Target: a MADS-box domain-containing protein from Oryza.

Target sequence: MGRRGRVVLRRIEDRVRRGICFRKRLAGLEKKAEELAVLCDAHVGFVVLSCSGDDANPHHFAAPATHLELLFH

Starting nanobody, numbered sequentially: DVQLVESGGGLVQAGGSLRVSCAASGRTSSISLMGWFRQAPGKEREFVAAIIIVGGTTYYADSVKGRFTISRDSAKNTVYLQMNSLKPEDTAVYYCAAAGGVVSGWIDDESLYNYWGQGTQVTVSS

A model of the two together, with the target as the first chain:
């Protein structure tokens, strides 16, 4: 049994710690997304937009299924 | 296993328009993102525009917003960059780039793109 009770998520106020957490959590999310794509033959893609409001530069992740035509249908 | 071939570069007067094309061939089914970078003489290569294949969302560098349009022909593996209101500072070699397979990175970062064309020269005279 790992956890008891509810976890309250709060914004990390320190910018350096927030950046480290962002990179770590993003890497974990991407690993799970790749596992879903490979193990379950799913197409996975997402973008992460910065809360700083810069829509010109999102972070992109994609993992295709084993047999995929992403360019069009 | 993916080849990108640019075409449509040339010489154009300031204020004019030009459309460059990028044809993708080979194992294109895994491509999730296509875009354009450019390199002017003596400068580092810079991001211009990108399009996410699923959904067609587009992104632009600030220096080209409102003047350039990236688009995709749904019947072809081809991406276009329509360049309007051209300026001498737009003179560069324009490279087509694509992200295929498992990719992760910032859309304006060259390292996200694992396939590149040979480039096409665009020259804007005053």
């Amino acid at each position: 049994m790992g956890r008891r009770g509810r976890v309250v998520l709060r914004r990390i106020e320190d910018r350096v710690r927030r950046g480290i957490c962002f990179r770590k959590r993003l890497a974990g999310l991407e690993k799970k997304a790749e596992e879903l794509a490979v193990l379950c033959d799913a197409h996975v893609g997402f973008v992460v937009l910065s809360c700083s409001g810069d829509d010109a530069n999102p972070h992109h992740f994609a993992a295709p299924a084993t047999h995929l035509e992403l360019l069009f249908h | 296993d993916v080849q990108l071939v640019e075409s449509g570069g040339g010489l154009v007067q300031a204020g004019g328009s030009l459309r460059v094309s990028c044809a993708a061939s080979g194992r294109t089914s895994s491509i999730s993102l296509m875009g354009w970078f450019r390199q002017a003489p003596g400068k580092e290569r810079e991001f211009v525009a990108a399009i996410i294949i699923v959904g067609g969302t587009t992104y632009y560098a600030d220096s080209v917003k409102g003047r350039f349009t990236i688009s995709r022909d749904s019947a072809k593996n081809t991406v276009y960059l329509q360049m309007n209101s051209l300026k001498p500072e737009d003179t560069a070699v324009y490279y087509c780039a694509a992200a295929g397979g498992v990719v992760s990175g910032w859309i304006d970062d060259e390292s996200l793109y694992n396939y590149w064309g040979q480039g096409t020269q665009v020259t804007v005279s005053s």

All structures and binding outcomes here are computational predictions, not measurements.

## Mutant 1: Gly101Ser

Gly101Ser, in the binder's CDR3, ranks lower than the starting design, which remains the baseline. Gly101 only grazes target Ala62, Ala63 and Pro64. With serine, the model cannot place the binder confidently, which may mean there is little room for a side chain here.

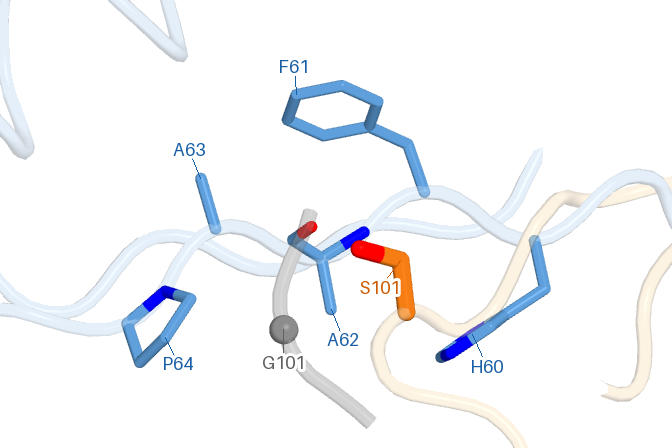
Gly101Ser overlaid on the baseline pose near target His60 to Pro64, with the old side chain gray, the new one orange and target residues blue. In every panel, a dashed line is a polar contact in that particular model; some don't hold up in repeat predictions, and the text doesn't count them.

## Mutant 2: Trp106Pro

Trp106Pro in CDR3 leaves the ranking about level and is not kept. Tryptophan rests against target Phe22, Asn57, Pro58 and His59, while proline only brushes the last three. Binder Ser104 gains a hydrogen bond to target His59, and binder Asp108 loses its backbone hydrogen bond to target Asn57. The new bond, or proline's stiffening of the loop, may offset these losses.

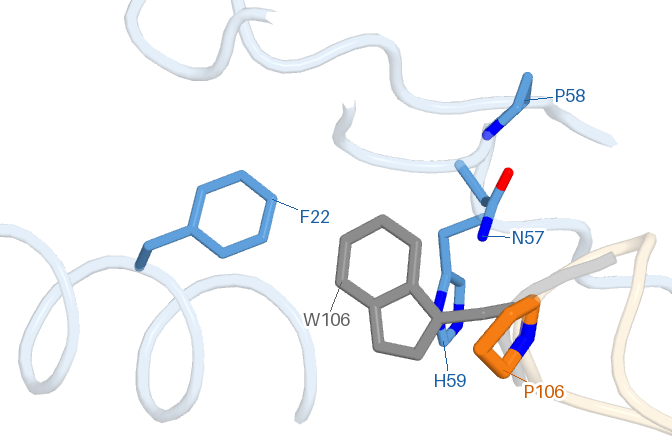
Trp106Pro beside target Phe22, Asn57, Pro58 and His59.

## Mutant 3: Gly101Asp

Gly101Asp in CDR3 is predicted to destabilize the complex and is dropped. Glycine's light contact with target Ala62 to Pro64 gives way to an uncertain pose. Since neutral serine also ranks lower, crowding or a need for glycine's backbone freedom is a likelier cause than charge alone.

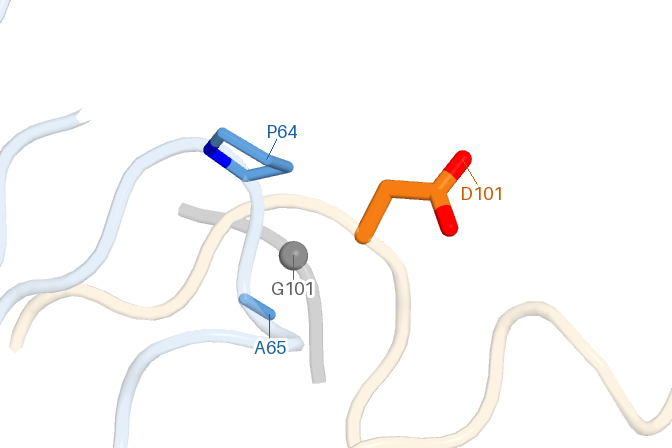
Gly101Asp near target Pro64 and Ala65.

## Mutant 4: Trp106Tyr and Asp108Tyr

With Trp106Tyr and Asp108Tyr in CDR3, the design ranks far higher and becomes the baseline. Tyr106 keeps tryptophan's packing against target Asn57 and His59 but gives up Phe22 and Pro58. Tyr108 loses aspartate's side-chain hydrogen bond to target Asn57, retains the backbone bond and packing there, and adds packing against Pro58. Two hydrogen bonds appear nearby, from binder Ser104 to target His59 and from binder Asp109 to target Asn57.

Aromatic rings pack well against proline, so Tyr108 plausibly suits this patch better than a small, charged aspartate. Because the substitutions arrive together, neither can take sole credit.

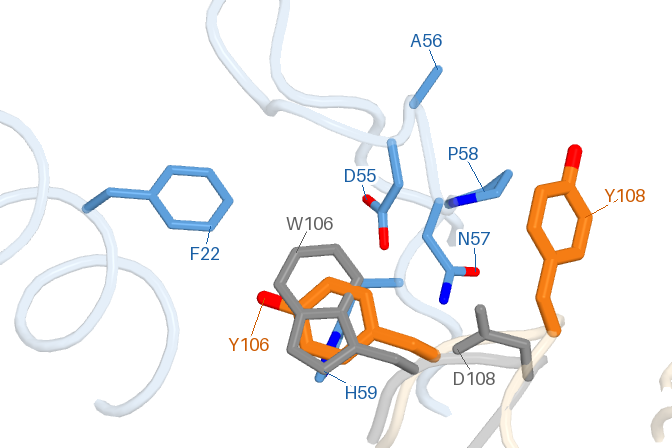
Trp106Tyr and Asp108Tyr with target Phe22 and Asp55 to His59.

## Mutant 5: Ser30Lys and Ser104Tyr

Ser30Lys in CDR1 and Ser104Tyr in CDR3 together rank far lower and are discarded. In the baseline, Ser30 lies against target Pro64, and Ser104 hydrogen-bonds to target Glu30 and His59. The mutant has no reliable pose. Tyrosine probably cannot put its hydroxyl where serine does, though the lysine may also contribute.

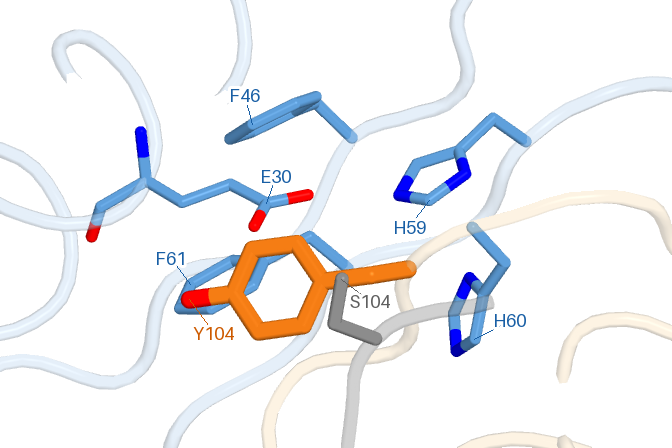
Ser104Tyr overlaid on the baseline pose near target Glu30, Phe46 and His59 to Phe61.

## Mutant 6: Tyr106Leu and Leu112Ser

The CDR3 pair Tyr106Leu and Leu112Ser is predicted to destabilize the complex greatly, so the baseline stands. The substitutions remove a ring that meets target Asn57 and His59 and a hydrophobic side chain that meets target His60. Either loss could explain why the binder's position becomes uncertain.

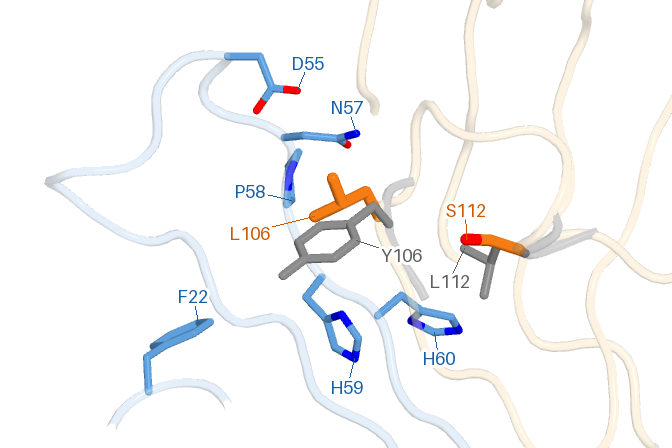
Tyr106Leu and Leu112Ser overlaid on the baseline pose near target Phe22 and Asn57 to His60.

## Mutant 7: Gly105Arg

Gly105Arg in CDR3 ranks far below the baseline and is not retained. Gly105 forms a backbone-to-backbone hydrogen bond with His60, in a target strand, whereas the arginine mutant yields no dependable pose. Such pairing brings the chains close together, and a long, charged side chain may not fit.

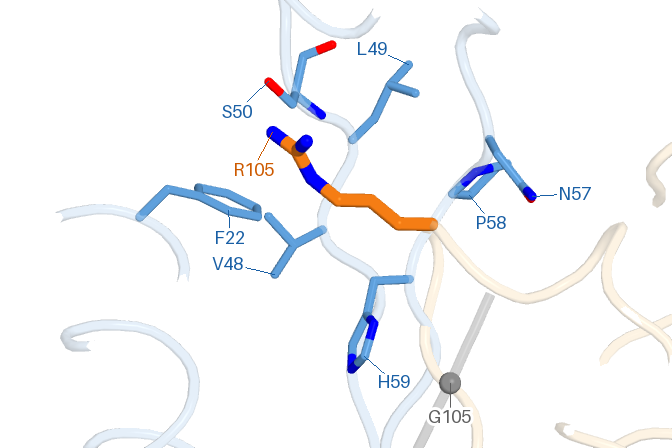
Gly105Arg overlaid on the baseline pose near target Phe22, Val48 to Ser50 and Asn57 to His59.

## Mutant 8: Asp109Met

A large destabilization is predicted for Asp109Met in CDR3, and aspartate stays. Asp109 hydrogen-bonds to target Asn57, and methionine is a poor substitute as a partner for that amide. Losing the bond is a plausible cause, but the mutant's pose is too uncertain to confirm it.

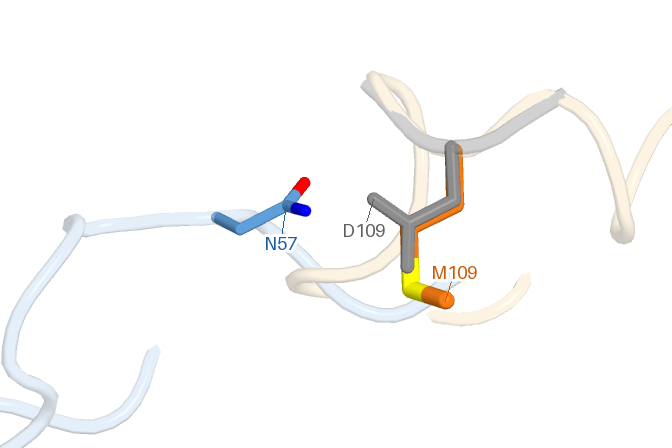
Asp109Met overlaid on the baseline pose beside target Asn57.

## Mutant 9: Ser32Ile and Leu33Ala

Ser32Ile with Leu33Ala, both in CDR1, ranks far lower and is set aside. Both original residues engage target His60, serine by a hydrogen bond and leucine by packing. No confident placement emerges for the mutant. Isoleucine lacks the hydroxyl and alanine lacks the reach, so either or both may be responsible.

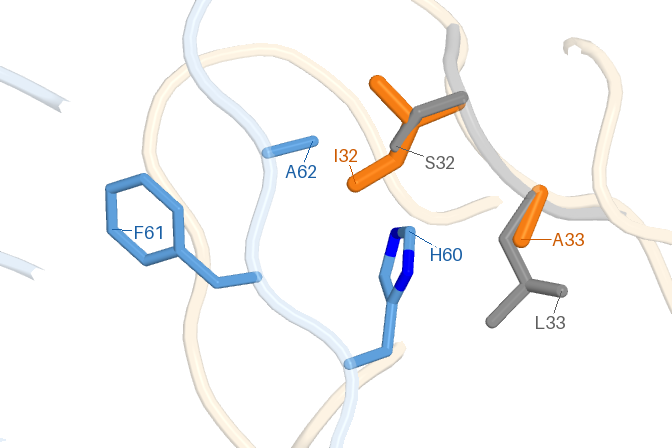
Ser32Ile and Leu33Ala overlaid on the baseline pose near target His60, Phe61 and Ala62.

## Mutant 10: Gly101Tyr and Gly105Pro

Combining Gly101Tyr and Gly105Pro in CDR3 is predicted to destabilize the complex severely, and both glycines stay. The new contacts cannot be read with confidence. Proline lacks a backbone NH and restricts the chain's shape, which could disrupt Gly105's pairing with target His60. Tyrosine may also crowd the spot where Gly101 skims target Ala62 to Pro64.

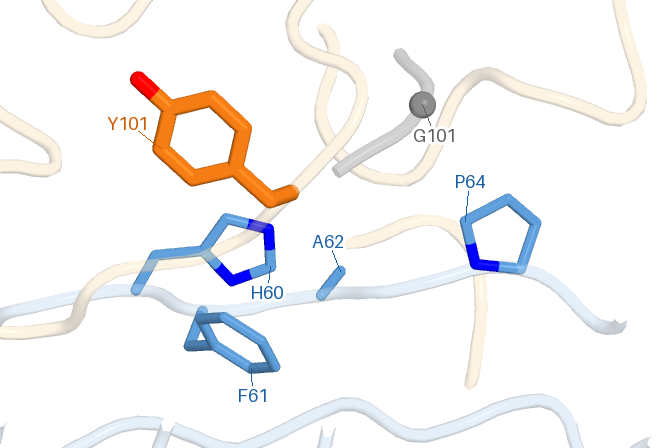
Gly101Tyr overlaid on the baseline pose near target His60, Phe61, Ala62 and Pro64.

## Mutant 11: Tyr59His and Gly105Arg

Tyr59His in CDR2 plus Gly105Arg in CDR3 ranks far lower, leaving the baseline unchanged. Binder Tyr59 normally leans on target Pro58 while Gly105 pairs with target His60, but the mutant has no trustworthy pose. Gly105Arg alone already causes a large drop, so this says little about the histidine.

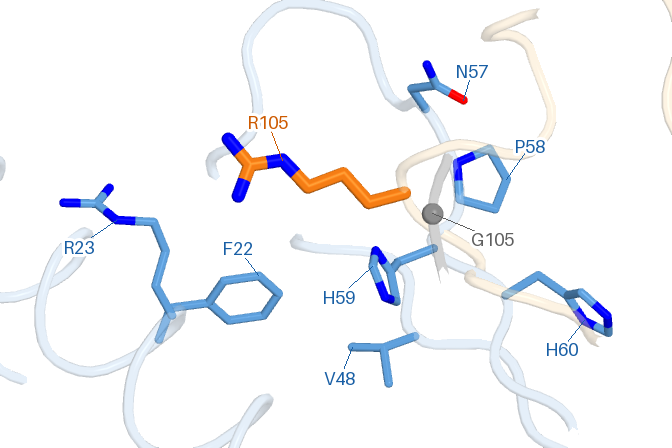
Gly105Arg overlaid on the baseline pose near target Phe22, Arg23, Val48 and Asn57 to His60.

## Mutant 12: Ser104Gln and Ile107Lys

The design carrying Ser104Gln and Ile107Lys in CDR3 ranks much lower and is dropped. Ser104 bonds to target Glu30 and His59. Ile107 makes backbone hydrogen bonds with target Asn57 and Pro58 and nestles against Pro58 and His60. The mutant's pose is unresolved, but glutamine may be too long for serine's bonds, and lysine may bring charge to a site suited to hydrophobic packing.

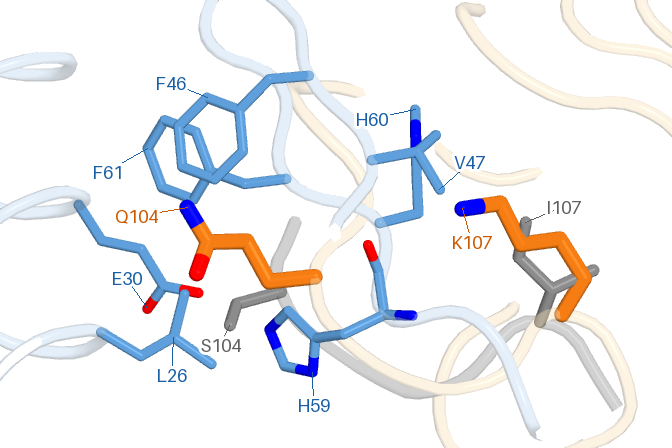
Ser104Gln and Ile107Lys overlaid on the baseline pose near target Leu26, Glu30 and His59 to Phe61.

## Mutant 13: Tyr108Ser

Tyr108Ser in CDR3 is predicted to destabilize the complex greatly and is not kept. Serine preserves the backbone hydrogen bond to target Asn57 and adds a side-chain one, but loses tyrosine's packing against Asn57 and Pro58. The pose shifts: binder Tyr106 now meets target Pro58, and binder Asp109 loses its bond to target Asn57.

Both aspartate and serine at position 108 offer that extra hydrogen bond, yet both occur in much lower-ranked designs. This suggests that the ring's packing is worth more here.

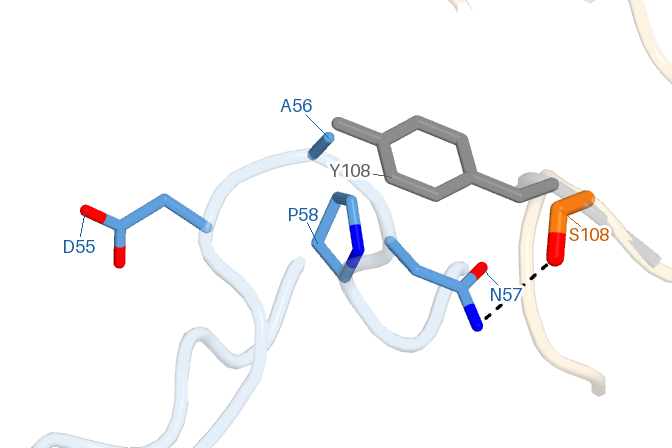
Tyr108Ser beside target Asp55 to Pro58.

## Mutant 14: Tyr106Val

On its own, Tyr106Val in CDR3 ranks far lower, so tyrosine remains. Tyr106 lies against target Asn57 and His59, while valine leaves the binder without a reliable placement. Smaller size is an incomplete explanation, since proline matches tryptophan in the starting design. Valine's branching next to the backbone may suit the loop poorly, or the site's tolerance may depend on residue 108.

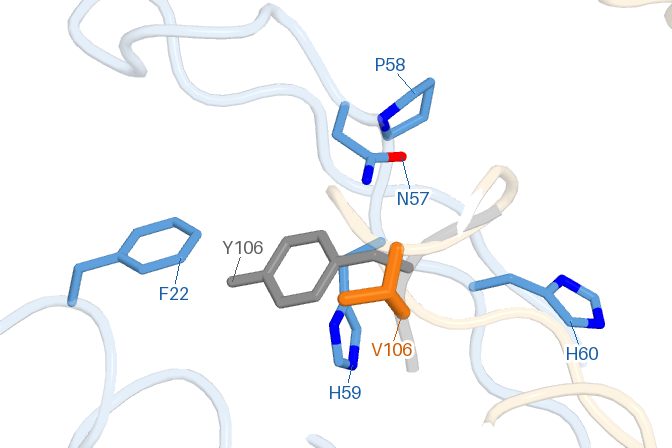
Tyr106Val overlaid on the baseline pose near target Phe22 and Asn57 to His60.

## Mutant 15: Val103Lys

Val103Lys in CDR3 brings a large predicted destabilization and is discarded. Val103 pairs with target Ala62 through a backbone hydrogen bond, and the mutant's pose is uncertain. Lysine could in principle make the same bond, so the contacts do not explain the drop. Valine's preference for an extended backbone may matter.

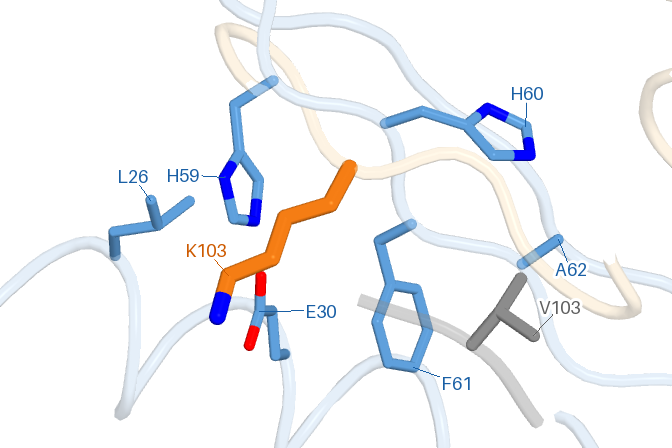
Val103Lys overlaid on the baseline pose near target Leu26, Glu30 and His59 to Ala62.

## Mutant 16: Gly105Asn and Tyr106Ser

Together, Gly105Asn and Tyr106Ser in CDR3 rank far lower, and neither is kept. They replace the glycine paired with target His60 and the ring against target Asn57 and His59, and no convincing pose results. Both positions are sensitive to other single substitutions, so either could account for this.

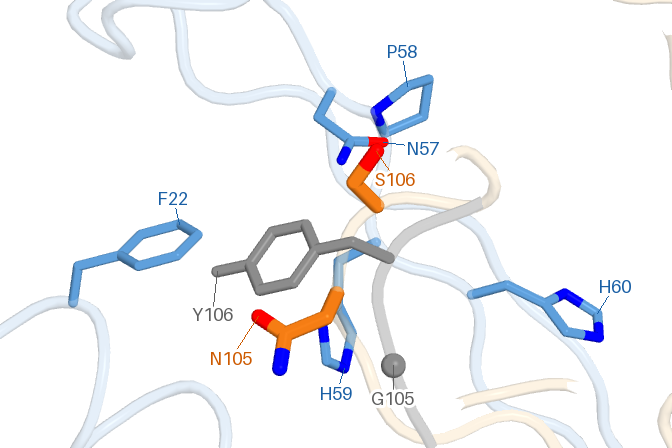
Gly105Asn and Tyr106Ser overlaid on the baseline pose near target Phe22 and Asn57 to His60.

## Mutant 17: Val102Thr

Val102Thr in CDR3 is predicted to stabilize the complex and is carried forward. Valine sits against target Glu34, Phe61 and Ala63, and threonine keeps the last two contacts. Swapping a methyl for a hydroxyl preserves the branched shape and may better suit the nearby acidic Glu34. No new hydrogen bond appears, however, so the contacts leave the gain unexplained.

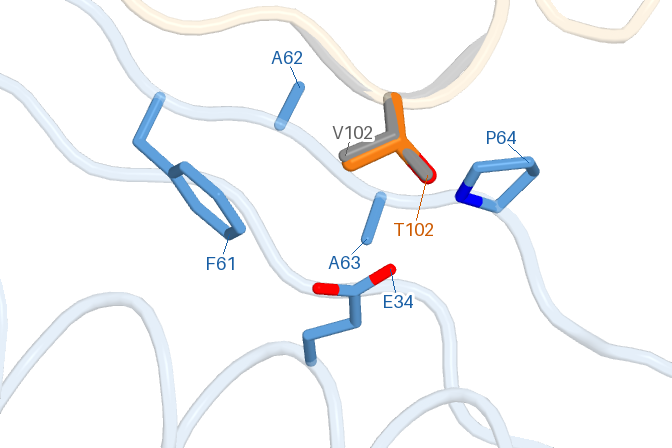
Val102Thr with target Glu34 and Phe61 to Pro64.

## Final design

The best design carries Val102Thr, Trp106Tyr and Asp108Tyr. It ranks far higher than the starting nanobody, and its interface is predicted with moderate confidence.

Final sequence: DVQLVESGGGLVQAGGSLRVSCAASGRTSSISLMGWFRQAPGKEREFVAAIIIVGGTTYYADSVKGRFTISRDSAKNTVYLQMNSLKPEDTAVYYCAAAGGTVSGYIYDESLYNYWGQGTQVTVSS

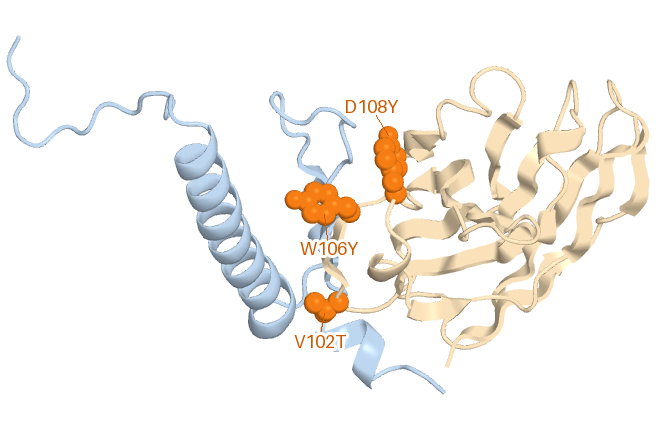
The final complex, with the target pale blue, the binder pale orange and the side chains that differ from the start as orange spheres.

## What the predictions favor

The predictions favor a CDR3 that runs along target Asn57 to Ala63, with the backbones of binder Val103, Gly105 and Ile107 pairing with target Ala62, His60 and Pro58, respectively. Along this stretch, the binder does best with threonine at 102 against target Phe61 and Ala63, and a small serine at 104 bonding to target Glu30. Around target Asn57 to His59, the preferred set is tyrosines at 106 and 108, a hydrophobic isoleucine at 107 and a hydrogen-bonding aspartate at 109.

Binder Ser32, Leu33 and Leu112 surround target His60, while binder Tyr59, Ser30 and Arg27 meet target Pro58, Pro64 and Phe72, respectively. None of these supporting positions is tested alone.

The predictions argue against adding side chains at binder Gly101 or Gly105, placing lysine at 103, trading the tyrosines for valine at 106 or serine at 108, and replacing Asp109 with a nonpolar residue such as methionine.